# Fitting an antibody to a DUF2750 domain-containing protein

This site on a DUF2750 domain-containing protein from Alteromonadaceae poses a problem of mixed chemistry. Acidic loops, nonpolar side chains and helical arginines lie close together, so a binder must cover greasy surface while accommodating charges of both signs. The binder here is an antibody Fv. All structures and binding outcomes are predictions from a modeled interface, not measurements.

Target: MTNKNDVIAQSDPQSRYLFFMQSAVDHQEIWILNDSDGCVMFNTDDEDCVPVWPSQEHAQAWAVDEWQDCEAKSIELKVWLERWTRGLEGDELAVVVFPNIEQEGYVMDPEELDAALRKKMNKQQSR

Starting design: VH: EVQLQQSGPELVKPGASVKVSCKASGYDFDLGAMYWVKQNHGESLEWIAYIFPLLDRAFYNQKFQGKATVTLDKSSSTAFMHLNSLTSEDSAVYYCARKDKPQIFWGQGTLVTVSA VL: QAVVTQESALTTSPGETVTLTCRSSTGAVTDDNKANWVQEKPDHLFSGLIGVTSYRVPGVPARFSGSLTGDKAVLTITGAQTEDEAIYFCALSYKYRYVFGGGTKLTVL

The predicted pose of the binder on its target:
């Protein structure tokens, strides 16, 4: 959100969600943000969420001001589907997809995101 | 068969620190938050903290902020709780517990006695 | 600051049905509170009985059941046995944070 020229980061939640889905499948990775105490979490719509971004650049853009010690970290899409879905579901944590500066975005259950990613992957491979 | 094996009882003096361990087996240590619970005099239970191994992130009950620190050693599948600056108010039984929806698995408890 | 309230003590006899209740200060207990029931036997032996309102933990006798009744979570022991004498804690989730009730001491005479 600190990059004024980033058209997709300034778009509505639906557009950011679709961009994230395409990027995650295209690059086979999902980006999170770490600080010195581990994975950064947001409270969005009274849910505790793990924020995810489509690229290093989009995640790293948060490393300013109070977040300056944060670092973007990639997670292989395969590892996300095999471990993160189960882990977050078991911990009853949600995912916020490509959040804006107000920490708002599509909030999804991990299994919903997992199913959507697998569906996107299958359509892309079937072509 | 999930098992949580805690370290043995501690008898310590006021002002000292103690480190309670909780060794997990029977499941993927990354998959499930670990909770720490204090059983106070009079049998009440209070949660102290929980830690998400997948995220490497801990959250604390404000009452225990500065008193308790929880950490993990993933290579040994062991969680730790460090209590500092002990007083008689800290004498209690401390449990680790693992949430594995829809169940909660409990360690056997660690008695900490703070005595002059 | 949710407070979870349980009966402090109940007495029953072998073969009888007993009902333990669990209330939330914030309103009616729902499935979102993921009520858990935990049994404590002597020497601080904690065992999960019921998870997520009504899920009976594998190995727990069928006489234990969980439900929501009215605005409360309920643990029912149908045909209580002498070994059921224990303290029963209810835990309610508010997001991922659990709040425990004070526990119900069940005596089986």
């Amino acid at each position: 959100m600190t990059n004024k020229n980033d058209v997709i980061a300034q778009s509505d939640p639906q557009s950011r969600y679709l961009f994230f889905m395409q990027s995650a499948v295209d690059h086979q990775e999902i980006w999170i943000l770490n600080d010195s105490d581990g994975c950064v979490m947001f409270n969005t719509d009274d849910e505790d969420c793990v924020p995810v971004w489509p690229s290093q650049e989009h995640a790293q853009a948060w490393a300013v001001d109070e977040w300056q010690d944060c670092e973007a970290k990639s997670i292989e899409l395969k590892v996300w589907l095999e471990r993160w879905t189960r882990g977050l579901e078991g911990d009853e944590l949600a995912v916020v997809v490509f959040p804006n500066i107000e920490q708002e975005g599509y909030v999804m259950d991990p299994e919903e995101l997992d199913a959507a990613l697998r569906k996107k992957m299958n359509k892309q491979q079937s072509r | 068969e999930v098992q949580l094996q805690q370290s043995g009882p501690e008898l310590v003096k006021p002002g000292a620190s103690v480190k309670v361990s909780c060794k997990a087996s029977g499941y993927d240590f990354d998959l499930g938050a670990m909770y720490w619970v204090k059983q106070n005099h009079g049998e009440s239970l209070e949660w102290i903290a929980y830690i998400f191994p997948l995220l490497d992130r801990a959250f604390y009950n404000q009452k225990f902020q500065g008193k308790a620190t929880v950490t993990l050693d993933k290579s040994s599948s062991t969680a730790f709780m460090h209590l500092n600056s002990l007083t008689s108010e800290d004498s209690a039984v401390y449990y680790c517990a693992r949430k594995d929806k829809p169940q909660i698995f409990w360690g056997q408890g660690t008695l900490v006695t703070v005595s002059a | 600051q949710a407070v979870v309230t349980q009966e402090s003590a109940l007495t029953t006899s072998p073969g009888e049905t007993v009902t333990l209740t669990c209330r939330s200060s914030t309103g009616a207990v729902t499935d979102d509170n993921k009520a858990n029931w935990v049994q404590e036997k002597p020497d601080h032996l904690f065992s999960g009985l019921i998870g997520v309102t009504s899920y009976r933990v594998p190995g727990v006798p069928a006489r234990f059941s969980g439900s929501l009744t009215g605005d409360k979570a309920v643990l029912t022991i149908t045909g209580a046995q002498t070994e059921d004498e224990a303290i029963y804690f209810c835990a309610l989730s508010y997001k991922y944070r659990y709040v425990f009730g004070g526990g119900t001491k069940l005596t089986v005479l």

H: and L: mark the antibody's heavy and light chains, and residues without a prefix belong to the target. Numbering runs sequentially along each chain. Each variant is made from, and compared with, the best design so far, called the working design.

## 1. H:D30G

H:D30, in CDR-H1, lies against R83 and forms a salt bridge with it. With glycine there, computed binding is about the same, and the mutation is not kept. H:G30 only grazes R83, which suggests that this salt bridge is dispensable, perhaps because H:D28 also pairs with that arginine.

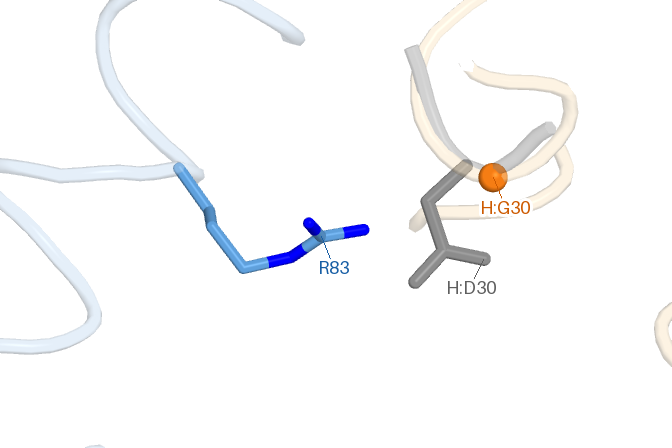
H:D30G beside R83, with the old side chain gray, the new one orange and target residues blue, as in all close-ups. Here and below, any dashes link polar atoms that lie close in one sampled model; the text counts only contacts that most of the models share.

## 2. H:L31G + L:Y96V

H:L31 in CDR-H1 rests on R86, while L:Y96 in CDR-L3 covers D48 and L93. Shrinking both is predicted to be harmless but brings no gain, so the working design stands.

The glycine brushes G87 and G90, the valine scarcely reaches D48, D91 and L93, and H:D28 loses its salt bridge to R83. The original side chains apparently add little net benefit.

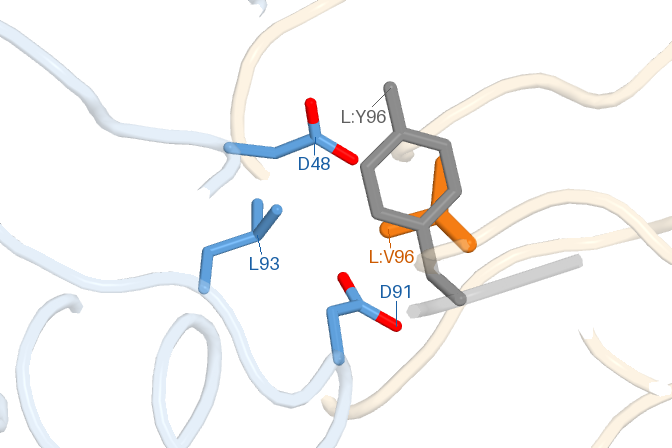
L:Y96V with D48, D91 and L93.

## 3. H:D30I + L:Y96W

This variant replaces the aspartate paired with R83 and the tyrosine lying on D48 and L93. Computed binding holds roughly steady, and neither mutation is retained.

H:I30 leans on R83 without a charge pair, and L:W96 contacts D48 and hydrogen-bonds to it. Both positions seem tolerant of quite different side chains.

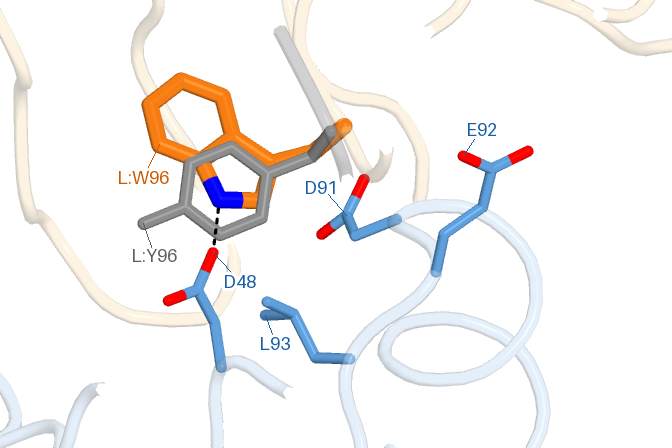
L:Y96W near D48, D91, E92 and L93.

## 4. H:L55N + H:F59Y

In CDR-H2, H:L55 nestles among C39, M41, V50 and W84, with a backbone-to-backbone hydrogen bond to C39. H:F59 also touches M41. Computed binding goes down sharply, and the pair is dropped.

The variant cannot be placed reliably on the target, so its contacts are unknown. Burying a polar amide in a nonpolar patch is a plausible cost, though the tyrosine may contribute.

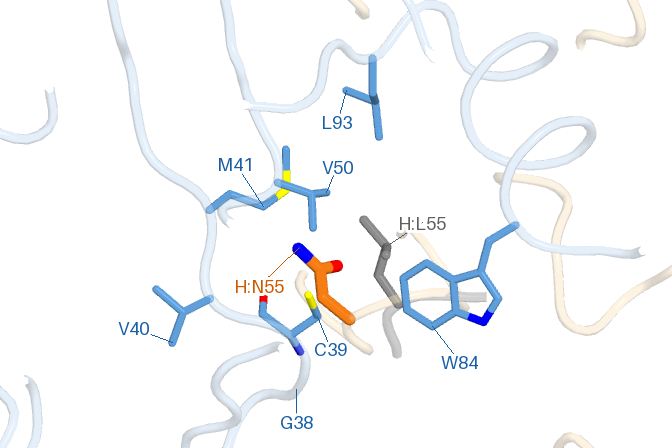
H:L55N overlaid on the earlier design's pose, near C39, M41, V50 and W84.

## 5. H:L31M

The leucine at H:31 packs against R86 alone. Methionine is predicted to be helpful, and this variant becomes the working design.

H:M31 spans R83, R86 and G87. Its flexible, unbranched chain probably follows the helix more closely, which could explain a gain at a position where removing leucine is tolerated.

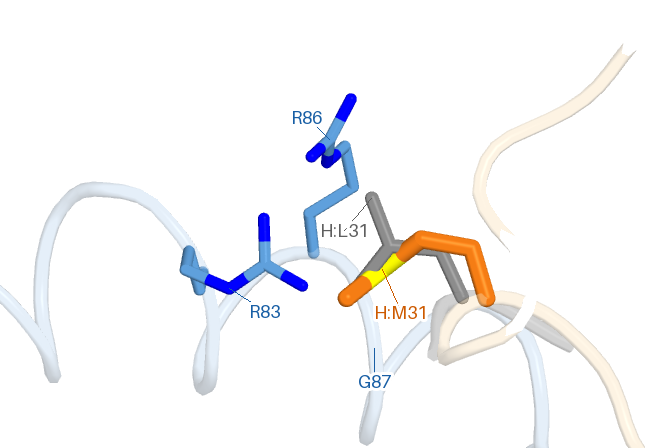
H:L31M alongside R83, R86 and G87.

## 6. H:R57S

H:R57 in CDR-H2 forms a salt bridge with D35, lies against D37 and hydrogen-bonds to the backbone of G38 and C39. Serine sends computed binding far down, so arginine stays.

Of those contacts, only the bond to C39 survives. This single mutation isolates the position, and the likely explanation is that serine lacks both the reach and the positive charge to engage the acidic loop.

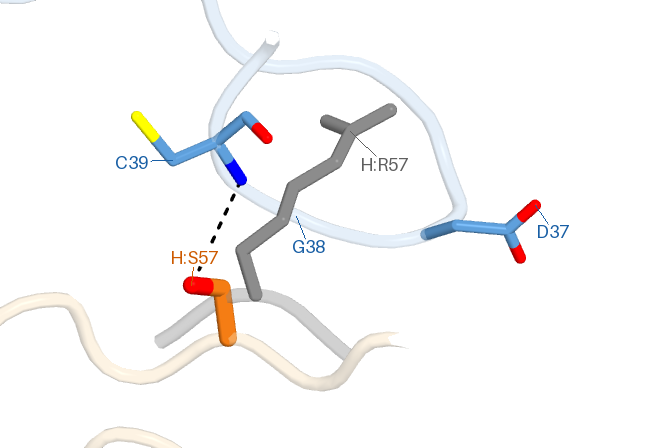
H:R57S with D37, G38 and C39, the old binder overlaid on the new pose.

## 7. H:L54Y + H:L55R

H:L54 in CDR-H2 sits on W84 and G87, and its neighbor H:L55 contacts C39, M41, V50 and W84. The pair is predicted to be very harmful and is set aside.

No dependable bound arrangement emerges. A buried charge at H:55, crowding at H:54, or both could be responsible.

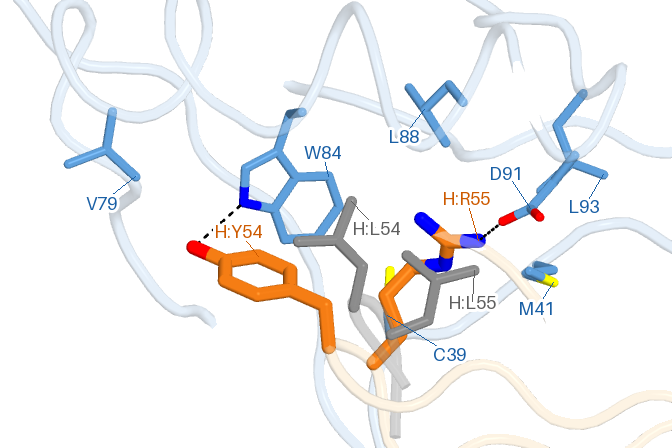
H:L54Y + H:L55R with target residues including C39, M41, W84 and L88.

## 8. L:D31E + L:K34E

Both positions are in CDR-L1. L:D31 has no persistent target contact, whereas L:K34 touches E92 and forms a salt bridge with it. Computed binding goes up, and both mutations enter the working design.

L:E31 still makes no lasting contact, and L:E34 puts a negative charge near the acidic E92. The H:A33 backbone hydrogen bond to D91 and the H:K99 salt bridge to E92 also disappear. These contacts do not explain the gain, and neither mutation can be credited separately.

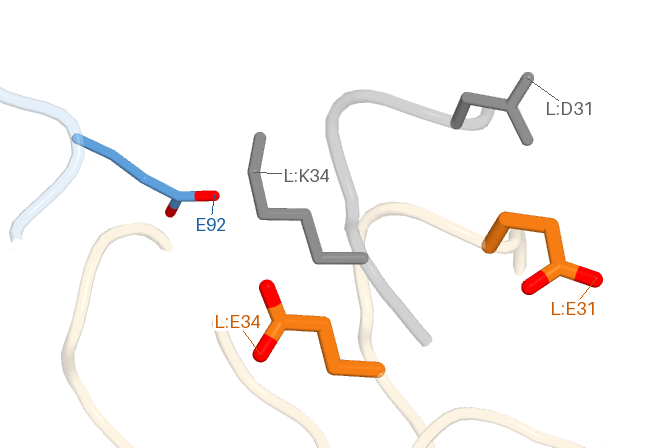
L:D31E + L:K34E shown with E92.

## 9. H:L54H + H:F59L

The outgoing leucine covers W84 and G87, and the phenylalanine rests on M41. A large drop in computed binding follows, leaving the working design unchanged.

H:H54 contacts W84, G87 and L88 and hydrogen-bonds to D91, while H:L59 hardly reaches M41. Polar contacts elsewhere rearrange, including a restored salt bridge from H:K99 to E92. The new bonds may fail to repay the cost of burying histidine or uncovering M41.

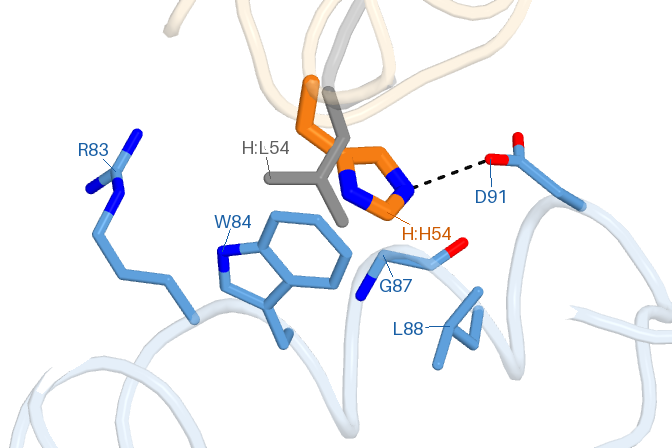
H:L54H among R83, W84, G87, L88 and D91.

## 10. H:L55K + L:Y96D

H:L55 occupies the nonpolar patch around M41 and W84. L:Y96 now lies on L93 and hydrogen-bonds to the E92 backbone. Computed binding goes down steeply, and neither mutation is carried forward.

The modeled placement is too uncertain to give contacts. Lysine would be costly to bury, and aspartate could be repelled by nearby target acids, so either may be at fault.

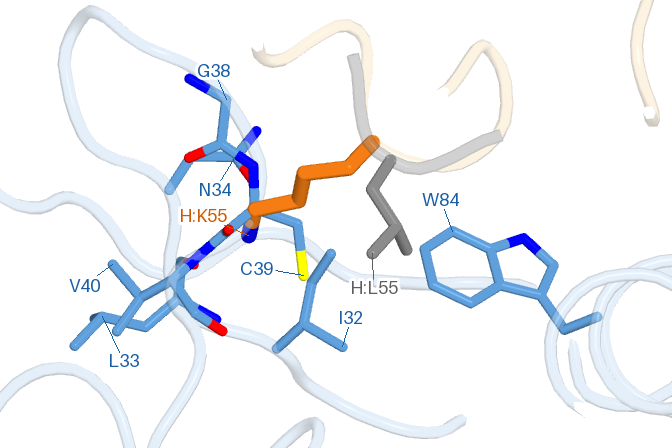
H:L55K superimposed on the earlier design's pose, near G38, C39, V40 and W84.

## 11. H:F52Y + H:K99R

H:F52 in CDR-H2 contacts M41, D91 and L93, while H:K99 in CDR-H3 only skims E92. Together the mutations are predicted to be helpful, and the working design takes both.

H:Y52 keeps the same ring contacts, and H:R99 forms a salt bridge with E92. The H:A33 backbone bond to D91 returns, H:L55 reaches L88, and L:K95 meets E47. Arginine's longer reach and broad charged group may account for the gain, but the tyrosine's share is not isolated.

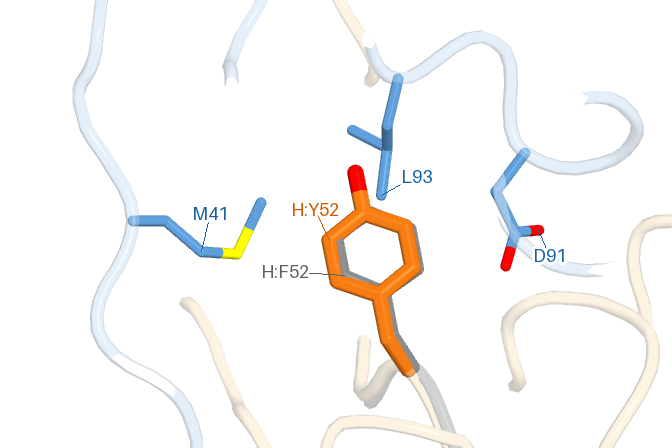
H:F52Y against M41, D91 and L93.

## 12. H:M31Y + H:R57D

H:M31 lies along R83, R86 and G87. H:R57 pairs with D35, touches D37 and M41, and bonds to the G38 backbone. Replacing them drives computed binding far down, so both are left in place.

The variant has no trustworthy pose. Repulsion between H:D57 and the D35 and D37 carboxylates is a likely cause, consistent with the serine result. The effect of H:Y31 remains unresolved.

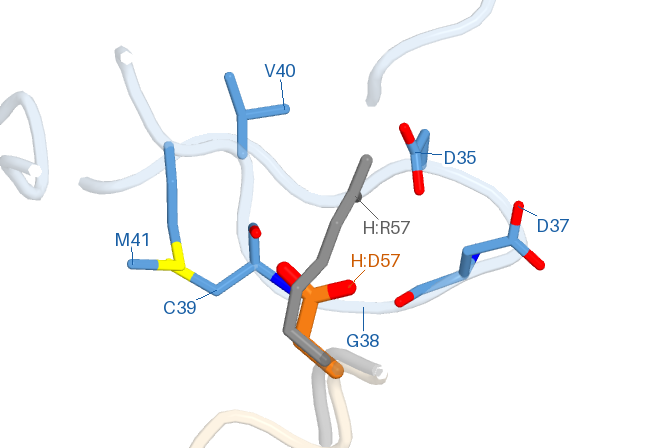
H:R57D laid onto the earlier design's pose, near D35, D37, G38 and M41.

## 13. H:L54I + H:R99Q

H:L54 contacts W84 and G87, and H:R99 is paired with E92. This combination is predicted to be strongly harmful and is not adopted.

H:I54 keeps the leucine's partners and adds R83, but H:Q99 makes no sustained contact. L:Y96 also loses its contact with E47 and its bond to the D48 backbone. Removing positive charge near E92 is a plausible cause, although isoleucine's different branching could matter too.

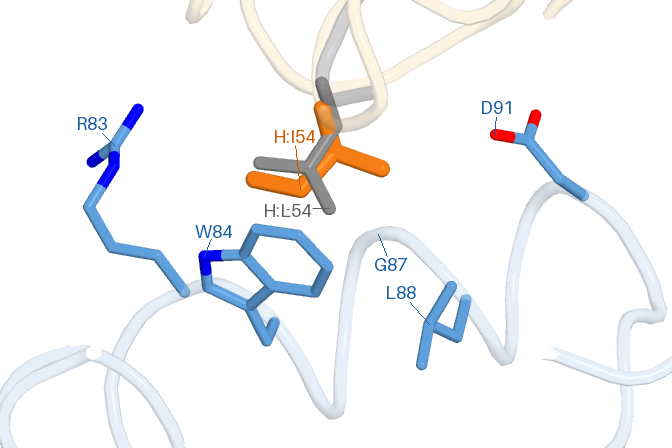
H:L54I with R83, W84, G87, L88 and D91.

## 14. H:F59W + L:K95S

H:F59 rests on M41. L:K95 in CDR-L3 bonds to the T44 backbone, lies against E47 and forms a salt bridge with D48. Computed binding goes down by a wide margin, and the variant is discarded.

Tryptophan still meets M41, whereas serine loses hold of the target. Releasing this acidic stretch probably hurts, though a penalty from the larger ring cannot be excluded.

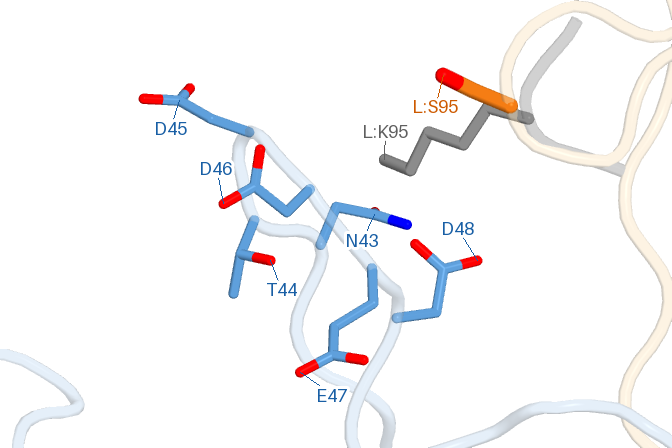
L:K95S beside the target segment from N43 to D48.

## 15. H:L55M

H:L55 now contacts C39, M41, V50, W84 and L88, and retains its backbone bond to C39. Methionine is predicted to be harmful, though less severely than the paired changes involving this position. Leucine stays.

H:M55 preserves the backbone bond and most of the packing but loses V50, and H:L54 loses G87. New hydrogen bonds from H:Y50 and H:Y52 to D48 do not compensate. The patch appears to favor leucine's branched shape as well as its nonpolar character.

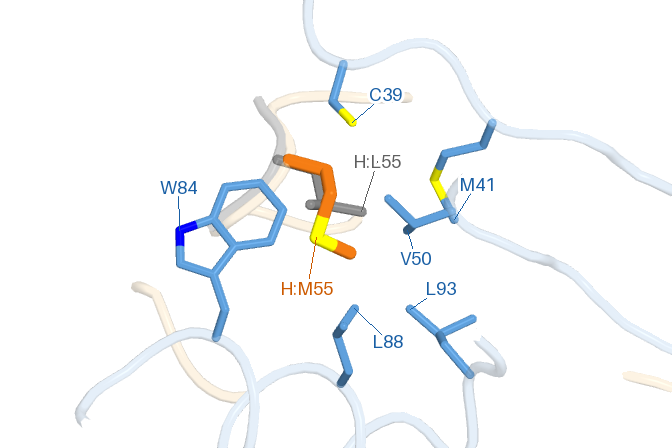
H:L55M among C39, M41, V50, W84, L88 and L93.

## 16. H:M31T + H:R57L

The methionine spans R83, R86 and G87, while the arginine engages D35, D37, G38 and M41. With both replaced, computed binding goes down heavily, and the working design stands.

No reliable complex is available to inspect. Leucine cannot supply arginine's salt bridge or side-chain hydrogen bonds, a likely cost that fits the other H:57 variants. The shorter threonine may add to the loss.

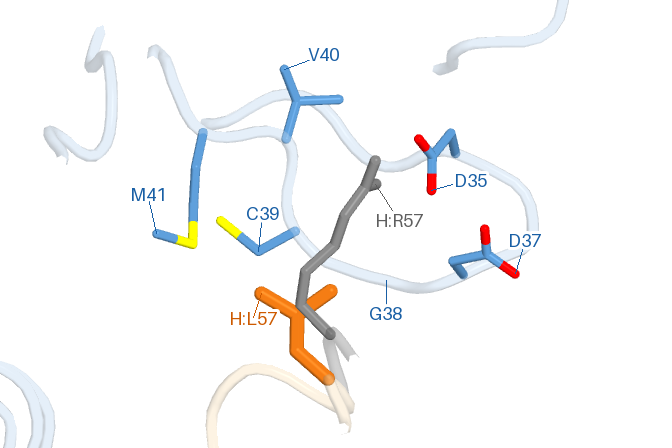
H:R57L overlaid on the earlier design's pose, near D35, D37, G38 and M41.

## What the target wants from a binder

The best design is variant 11, which carries H:L31M + H:F52Y + H:K99R + L:D31E + L:K34E. Its predicted binding is far better than that of the starting design, and its interface is modeled with confidence.

Final design: VH: EVQLQQSGPELVKPGASVKVSCKASGYDFDMGAMYWVKQNHGESLEWIAYIYPLLDRAFYNQKFQGKATVTLDKSSSTAFMHLNSLTSEDSAVYYCARRDKPQIFWGQGTLVTVSA VL: QAVVTQESALTTSPGETVTLTCRSSTGAVTEDNEANWVQEKPDHLFSGLIGVTSYRVPGVPARFSGSLTGDKAVLTITGAQTEDEAIYFCALSYKYRYVFGGGTKLTVL

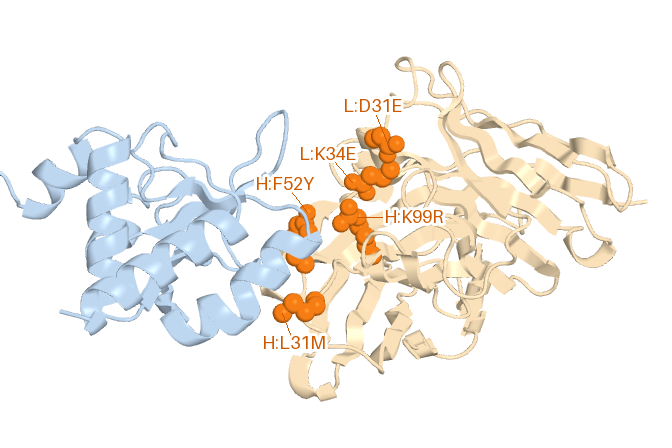
The final complex, with the target pale blue, the binder pale orange and side chains that differ from the start as orange spheres.

The predictions favor a nonpolar center built on CDR-H2, with positive side chains reaching the surrounding acids. The clearest preferences, each tested by a single mutation, are leucine at H:55 for the patch around M41, V50 and W84, arginine at H:57 for the D35 loop, and methionine at H:31 along the helix.

Paired mutations give less direct support for leucine at H:54, tyrosine at H:52, phenylalanine at H:59, arginine at H:99 facing E92, and lysine at L:95 facing D48. The CDR-L1 glutamates are favored together for reasons the contacts do not reveal. H:30 and L:96 tolerate the uncharged replacements tried in the starting design.

The predictions argue against polar or charged residues at H:55 and against removing the positive charge at H:57, and probably at H:99 and L:95. They favor preserving close nonpolar packing over trading it for extra hydrogen bonds.